Shaping a nanobody against an N-6 adenine-specific DNA methylase

Let's begin with a tyrosine. It sits on a helix near the end of the target chain, where two loops of our nanobody meet it. The target is an N-6 adenine-specific DNA methylase from Bacilli, or possibly one domain of it. Every structure and outcome here is computed, and no binding has been measured.

Here is the target: MDQELKDSIMGALELVIDPELGVDIVNLGLVYDVEMDEEGKATVTMTLTSMGCPLAGTIVDQVKRALADIPEVKETDVNIVFNPPWSKDMMSRYAKIALGIR

And here is the starting nanobody: QVQLQESGGGLVQAGGSLRLSCAASGRTIRILPMGWYRQAPGKEREFVATIAFGGITNYADSVKGRFTISRDNAKNTVYLQMNSLKPEDTAVYYCAALRWRRDPSEYYNEDDVAYWGQGTQVTVSS

We number straight along each chain, without an antibody scheme. Our tyrosine is target Tyr94, and binder Ile56 and Pro104 rest against it. Along another target helix, binder Ile31 meets Ser8, binder Phe53 covers Gly11 and Leu15, and binder Trp100 lies by Asp7, Met10 and Glu14. Every edit is in the binder, and each mutant is compared with the best so far, the working design.

1. Ile31Trp is predicted to bind far worse. In CDR1, the isoleucine rests on target Ser8, and with tryptophan the nanobody cannot be placed reliably. The large ring may be hard to accommodate in this version of the loop.

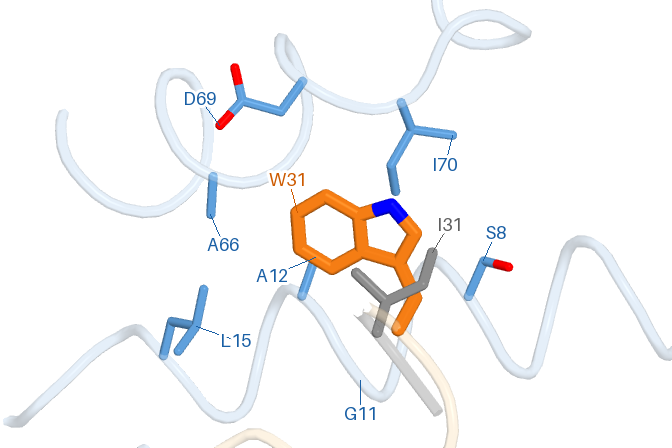
Ile31Trp near target Ser8, Ala12 and Ile70, with the old side chain gray, the new one orange and target residues blue. In every panel, a dashed line is a polar contact in that particular model; a bond that most other predictions lack is treated as absent in the text.

2. Thr28Arg/Ile31Trp/Gly54Ala ranks lower. Beforehand, binder Thr28 in CDR1 has no steady partner, and binder Gly54 in CDR2 only grazes target Glu14. The loss is smaller than with tryptophan alone, but the placement is uncertain and we cannot say which added edit softens it.

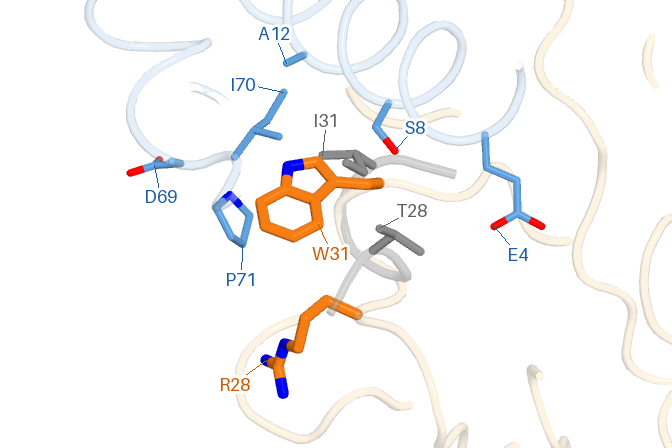
Ile31Trp and Thr28Arg beside target Glu4, Ser8 and Pro71.

3. Ile56Val/Arg101Pro/Tyr115Trp ranks far lower. Valine shortens the side chain lying on target Tyr94, proline constrains CDR3 near target Glu14, and tryptophan replaces a tyrosine that hydrogen-bonds to target Glu4. Any of these could hurt, and no dependable complex emerges to separate them.

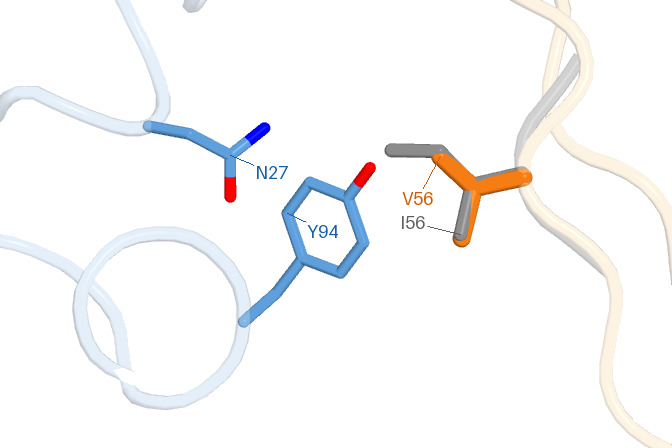
Ile56Val overlaid on the earlier design's pose, with target Asn27 and Tyr94.

4. With Gly54Arg, predicted binding is much worse. The glycine lies at the edge of target Glu14, so a positive charge might seem welcome, yet the mutant finds no clear position. Perhaps there is too little room, or the loop needs glycine's flexibility.

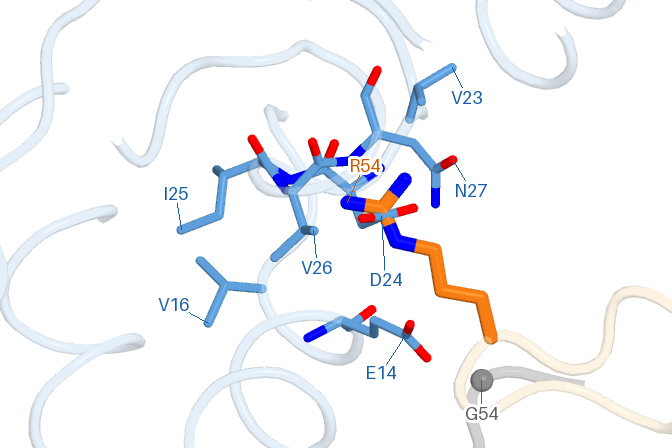
Gly54Arg overlaid on the earlier design's pose, near target Glu14, Asp24 and Asn27.

5. Ile31Arg ranks higher and becomes the working design. Arginine keeps the contact with target Ser8, reaches target Ile70 and hydrogen-bonds to the backbone of target Asp69. Its length and polar tip probably help by bridging helix and loop. Elsewhere, binder Gly54 gains a backbone hydrogen bond to target Glu14, while binder Leu32 and Asp103 settle against target Asp7 and Arg93, respectively.

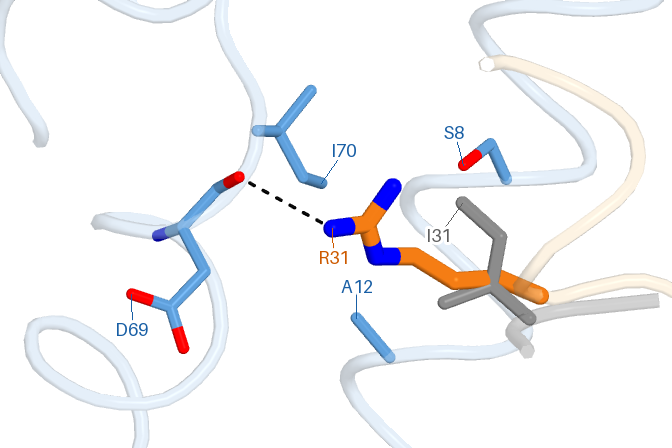
Ile31Arg with target Ser8, Ala12, Asp69 and Ile70.

6. Trp100Asn is predicted to bind far worse. This CDR3 tryptophan lies against target Asp7, Met10 and Val26, and hydrogen-bonds to target Glu14 and, through its backbone, to Asp7. Asparagine can donate a hydrogen bond but lacks the ring's reach and surface, which may be why no reliable complex results.

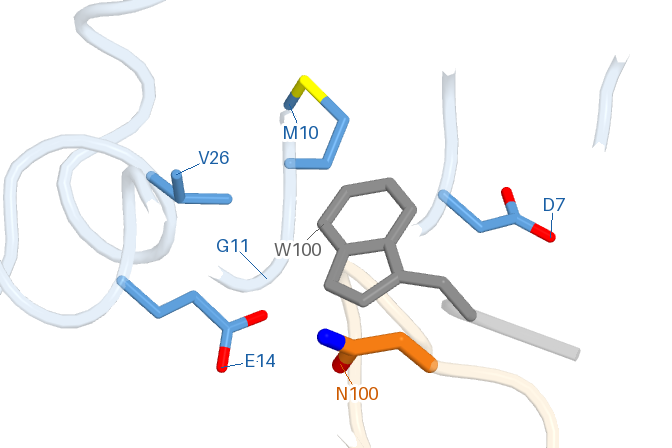
Trp100Asn among target Asp7, Met10, Glu14 and Val26.

7. Phe53Met ranks much lower. In the working design this CDR2 ring covers target Gly11, Ala12 and Leu15, whereas the methionine mutant has no trustworthy placement. Small residues leave a shallow patch on a helix, and a flat ring plausibly covers it better than a flexible chain.

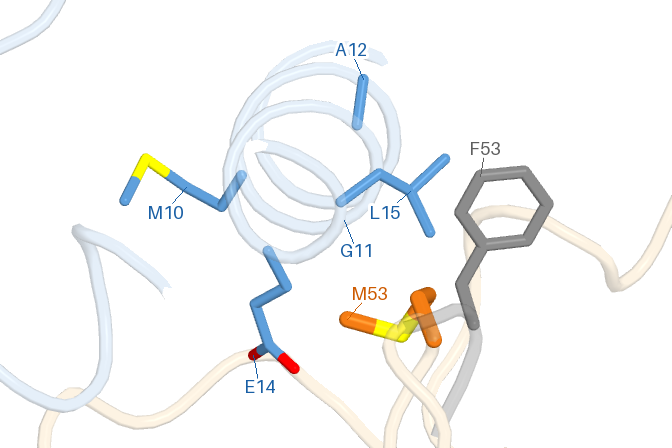
Phe53Met beside target Gly11, Ala12 and Leu15.

8. For Arg102Leu, the prediction is far worse binding. The CDR3 arginine hydrogen-bonds to the target backbone at Val26, Asn27 and Met90, and leans on target Val26 and Ser92. Leucine's side chain cannot make those bonds, a likely reason the docking becomes uncertain.

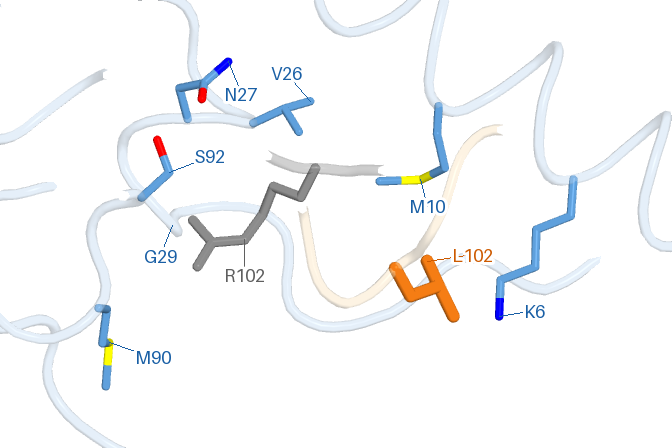
Arg102Leu overlaid on the earlier design's pose, with target Val26, Asn27, Met90 and Ser92.

9. Ile56Arg ranks far lower. This CDR2 isoleucine offers a compact, nonpolar surface to target Tyr94. A long, charged side chain presumably suits that spot less well, though the mutant's own contacts cannot be read with confidence.

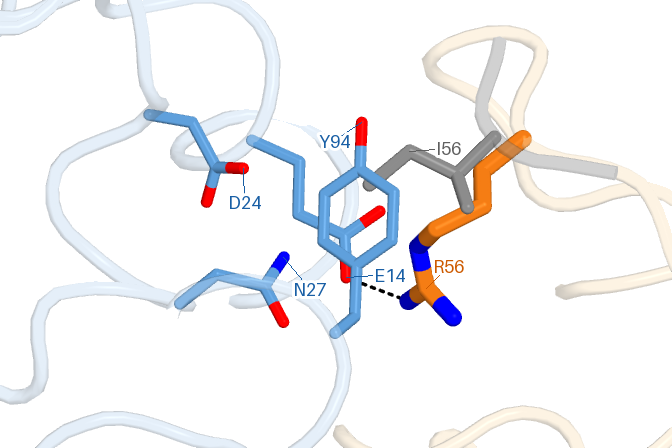
Ile56Arg near target Asp24, Asn27 and Tyr94.

10. Ile29Val leaves the ranking about level, so the working design stays. Neither side chain at this CDR1 position steadily touches the target. Elsewhere, binder Asp103 gains a hydrogen bond to the backbone of target Tyr94, while target Asp7 loses its contact with binder Leu32 and its bond to the backbone of binder Trp100.

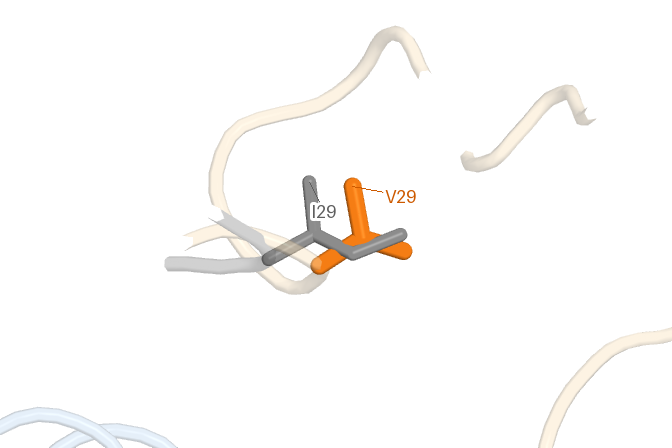
Ile29Val, with no target residue near enough to draw.

11. Ile29Val/Arg31Phe/Gly54Ser is predicted to bind much worse. Phenylalanine touches target Ser8, Ala12, Asp69 and Ile70, but gives up arginine's hydrogen bond. With serine, the backbone bond to target Glu14 goes too. Those losses may outweigh a new bond from the backbone of binder Thr28 to target Ser8.

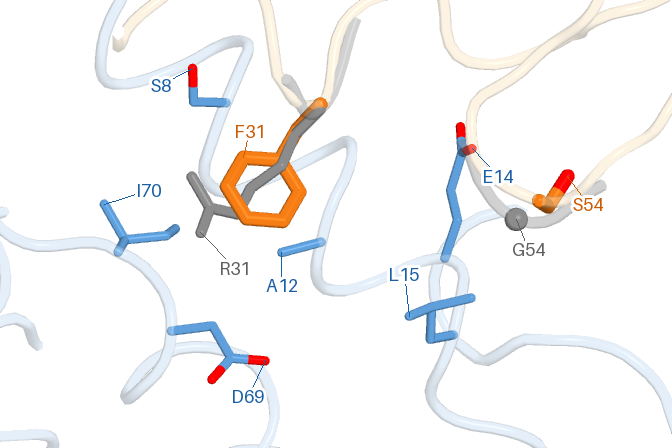
Arg31Phe and Gly54Ser with target Ser8, Glu14, Asp69 and Ile70.

12. Arg31Phe alone ranks far lower. The ring cannot reproduce arginine's bond to the backbone of target Asp69, and the complex is poorly defined. So this edit could account for the previous drop without help from the serine.

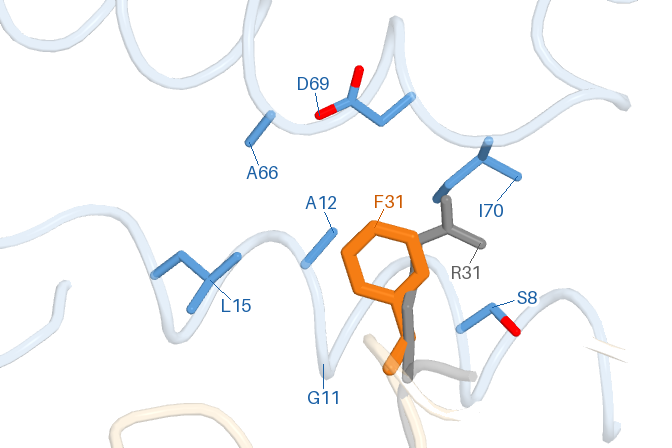
Arg31Phe near target Ser8, Ala12, Asp69 and Ile70.

13. Phe53Tyr/Ile56Leu/Arg99Lys comes out far lower in rank. Tyrosine covers the same patch as phenylalanine, leucine keeps target Tyr94 and adds target Asn27, and lysine loses a faint touch on target Asp7. Meanwhile, binder Trp100 loses its backbone bond to Asp7, and binder Arg102 lets go of target Val26. Conservative edits, taken together, seem able to unsettle CDR3.

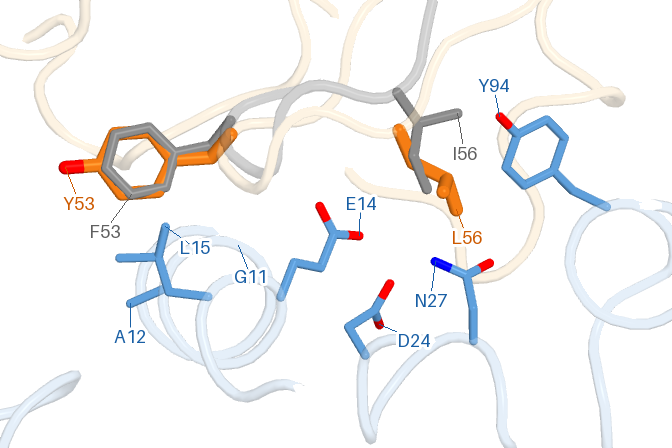
Phe53Tyr and Ile56Leu with target Gly11, Leu15, Asn27 and Tyr94.

14. Thr28Arg/Ile29Val/Arg31Trp is predicted to bind better, and all three edits carry forward. Where binder Thr28 reaches only target Glu4, arginine forms salt bridges with target Asp2, Glu4 and Glu72, lies along target Leu5, and bonds through its backbone to target Ser8. Tryptophan trades a hydrogen bond for broad contact with target Ser8, Ala12, Asp69, Ile70 and Pro71, while binder Leu32 leaves target Asp7. Matching charge and wider coverage plausibly both help. Remember, though, that mutant 2 also has Arg28 and Trp31. It differs only in having Ile29 and Ala54, so one or both of those binder positions must matter here.

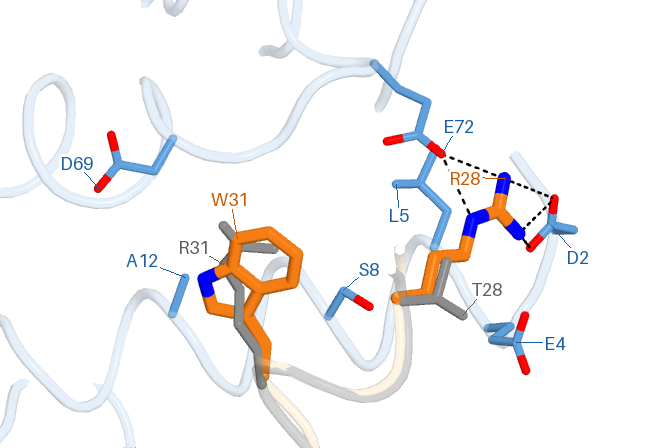
Arg31Trp and Thr28Arg among target Asp2, Glu4, Ser8, Asp69 and Glu72.

15. Arg28Lys/Trp31Arg/Arg102Trp ranks far below the new working design. The edits shorten the side chain at the acidic cluster, take the ring off target Pro71, and remove the arginine bonded to the backbone of target Met90. No clear complex remains. Mutant 8 makes binder position 102 a suspect, but the blame cannot be divided.

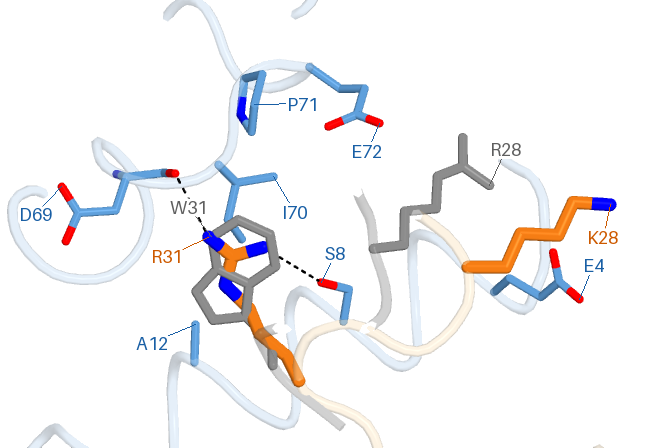
Trp31Arg and Arg28Lys near target Glu4, Asp69, Pro71 and Glu72.

16. Trp31Phe is predicted to bind worse. Phenylalanine retains target Ser8, Ala12, Asp69 and Ile70 but no longer reaches target Pro71. That suggests the extra span of tryptophan's double ring is useful in this setting.

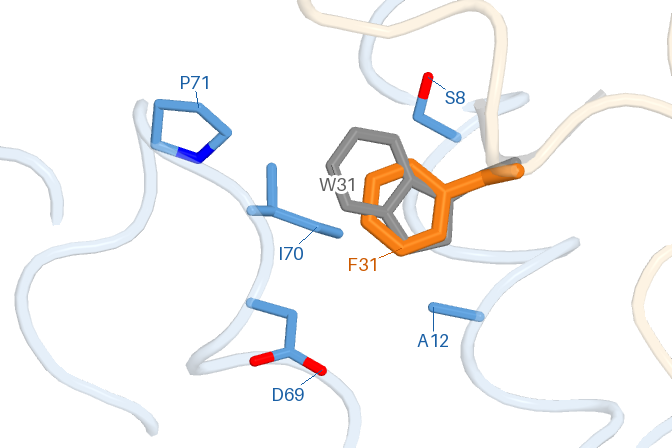
Trp31Phe with target Ser8, Ala12, Asp69, Ile70 and Pro71.

17. Arg27Trp/Arg28Trp/Trp100Ser ranks much lower. Binder Arg27 only brushes target Pro71, but the other edits remove the charge facing the acidic cluster and the ring lying on target Met10 and Val26. The placement becomes unreliable, as it does when binder Trp100 alone is replaced.

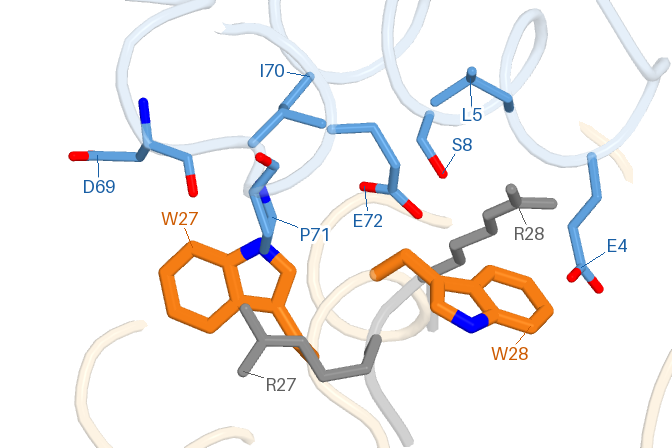
Arg28Trp and Arg27Trp overlaid on the earlier design's pose, near target Glu4, Pro71 and Glu72.

18. With Arg28Thr/Trp31Phe/Ala114Thr, predicted binding is worse. Threonine at binder position 28 loses the salt bridges and scarcely reaches target Glu4, phenylalanine misses target Pro71, and binder position 114 in CDR3 has no steady contact either way. The drop resembles that of Trp31Phe alone, so we should be cautious about how much the salt bridges contribute.

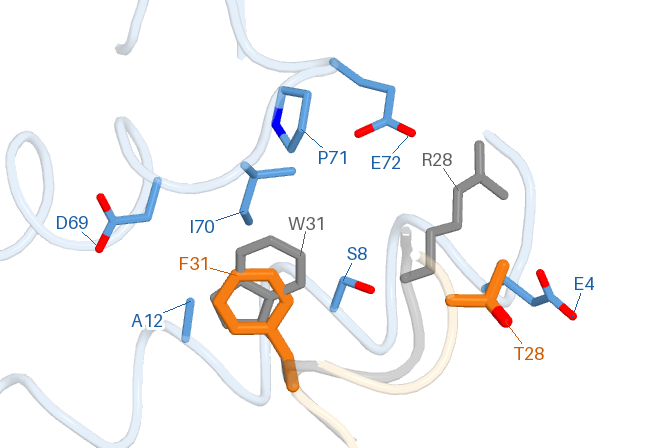
Trp31Phe and Arg28Thr beside target Glu4, Ser8, Pro71 and Glu72.

19. Trp31Ile ranks far lower. Isoleucine touches target Ser8, Gly11, Ala12 and Ile70, but loses target Asp69 and Pro71. Binder Phe53 also slips off target Gly11, although binder Arg102 regains a bond to the backbone of target Asn27. The smaller side chain appears to cover too little of the target loop.

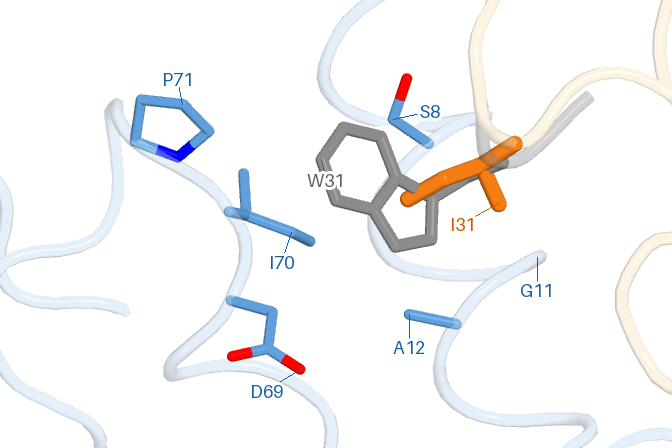
Trp31Ile with target Ser8, Gly11, Asp69 and Pro71.

The best design overall is mutant 14, which differs from the start by Thr28Arg/Ile29Val/Ile31Trp. It ranks far higher than the starting nanobody, and its interface is predicted with confidence.

Here is its sequence: QVQLQESGGGLVQAGGSLRLSCAASGRRVRWLPMGWYRQAPGKEREFVATIAFGGITNYADSVKGRFTISRDNAKNTVYLQMNSLKPEDTAVYYCAALRWRRDPSEYYNEDDVAYWGQGTQVTVSS

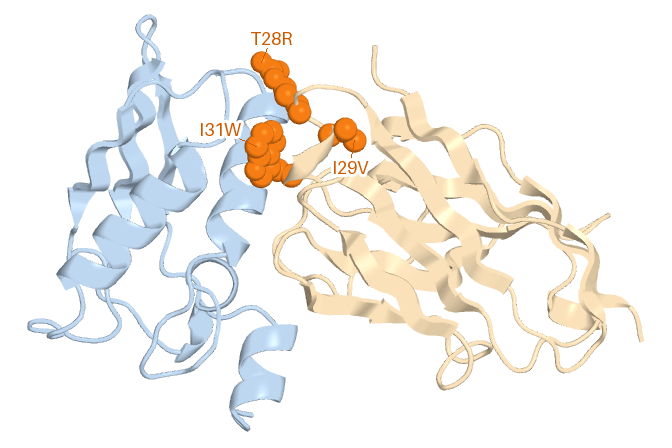
The whole final complex, with the target pale blue, the binder pale orange and the side chains of Thr28Arg/Ile29Val/Ile31Trp as orange spheres.

So what does this target want? In CDR1, the predictions favor a side chain at binder position 31 that spans from the target's Ser8 helix to its Asp69 loop. Arginine serves in the starting background. Tryptophan is favored alongside binder Arg28, Val29 and Gly54, with Arg28 facing the acidic cluster, but fares badly when added to the start alone.

In CDR2, they favor phenylalanine at 53 over the shallow helical patch, glycine at 54 beside target Glu14, and nonpolar isoleucine at 56 against target Tyr94. In CDR3, they favor tryptophan at 100, offering both surface and hydrogen bonding, and arginine at 102, bonding to the target backbone. Binder Asp103, Pro104 and Tyr115 also make contacts, though none is tested alone.

The predictions argue against arginine at binder positions 54 or 56, against giving up the rings at 53 or 100, and against a nonpolar replacement at 102. And they suggest judging any edit at 31 together with its neighbors.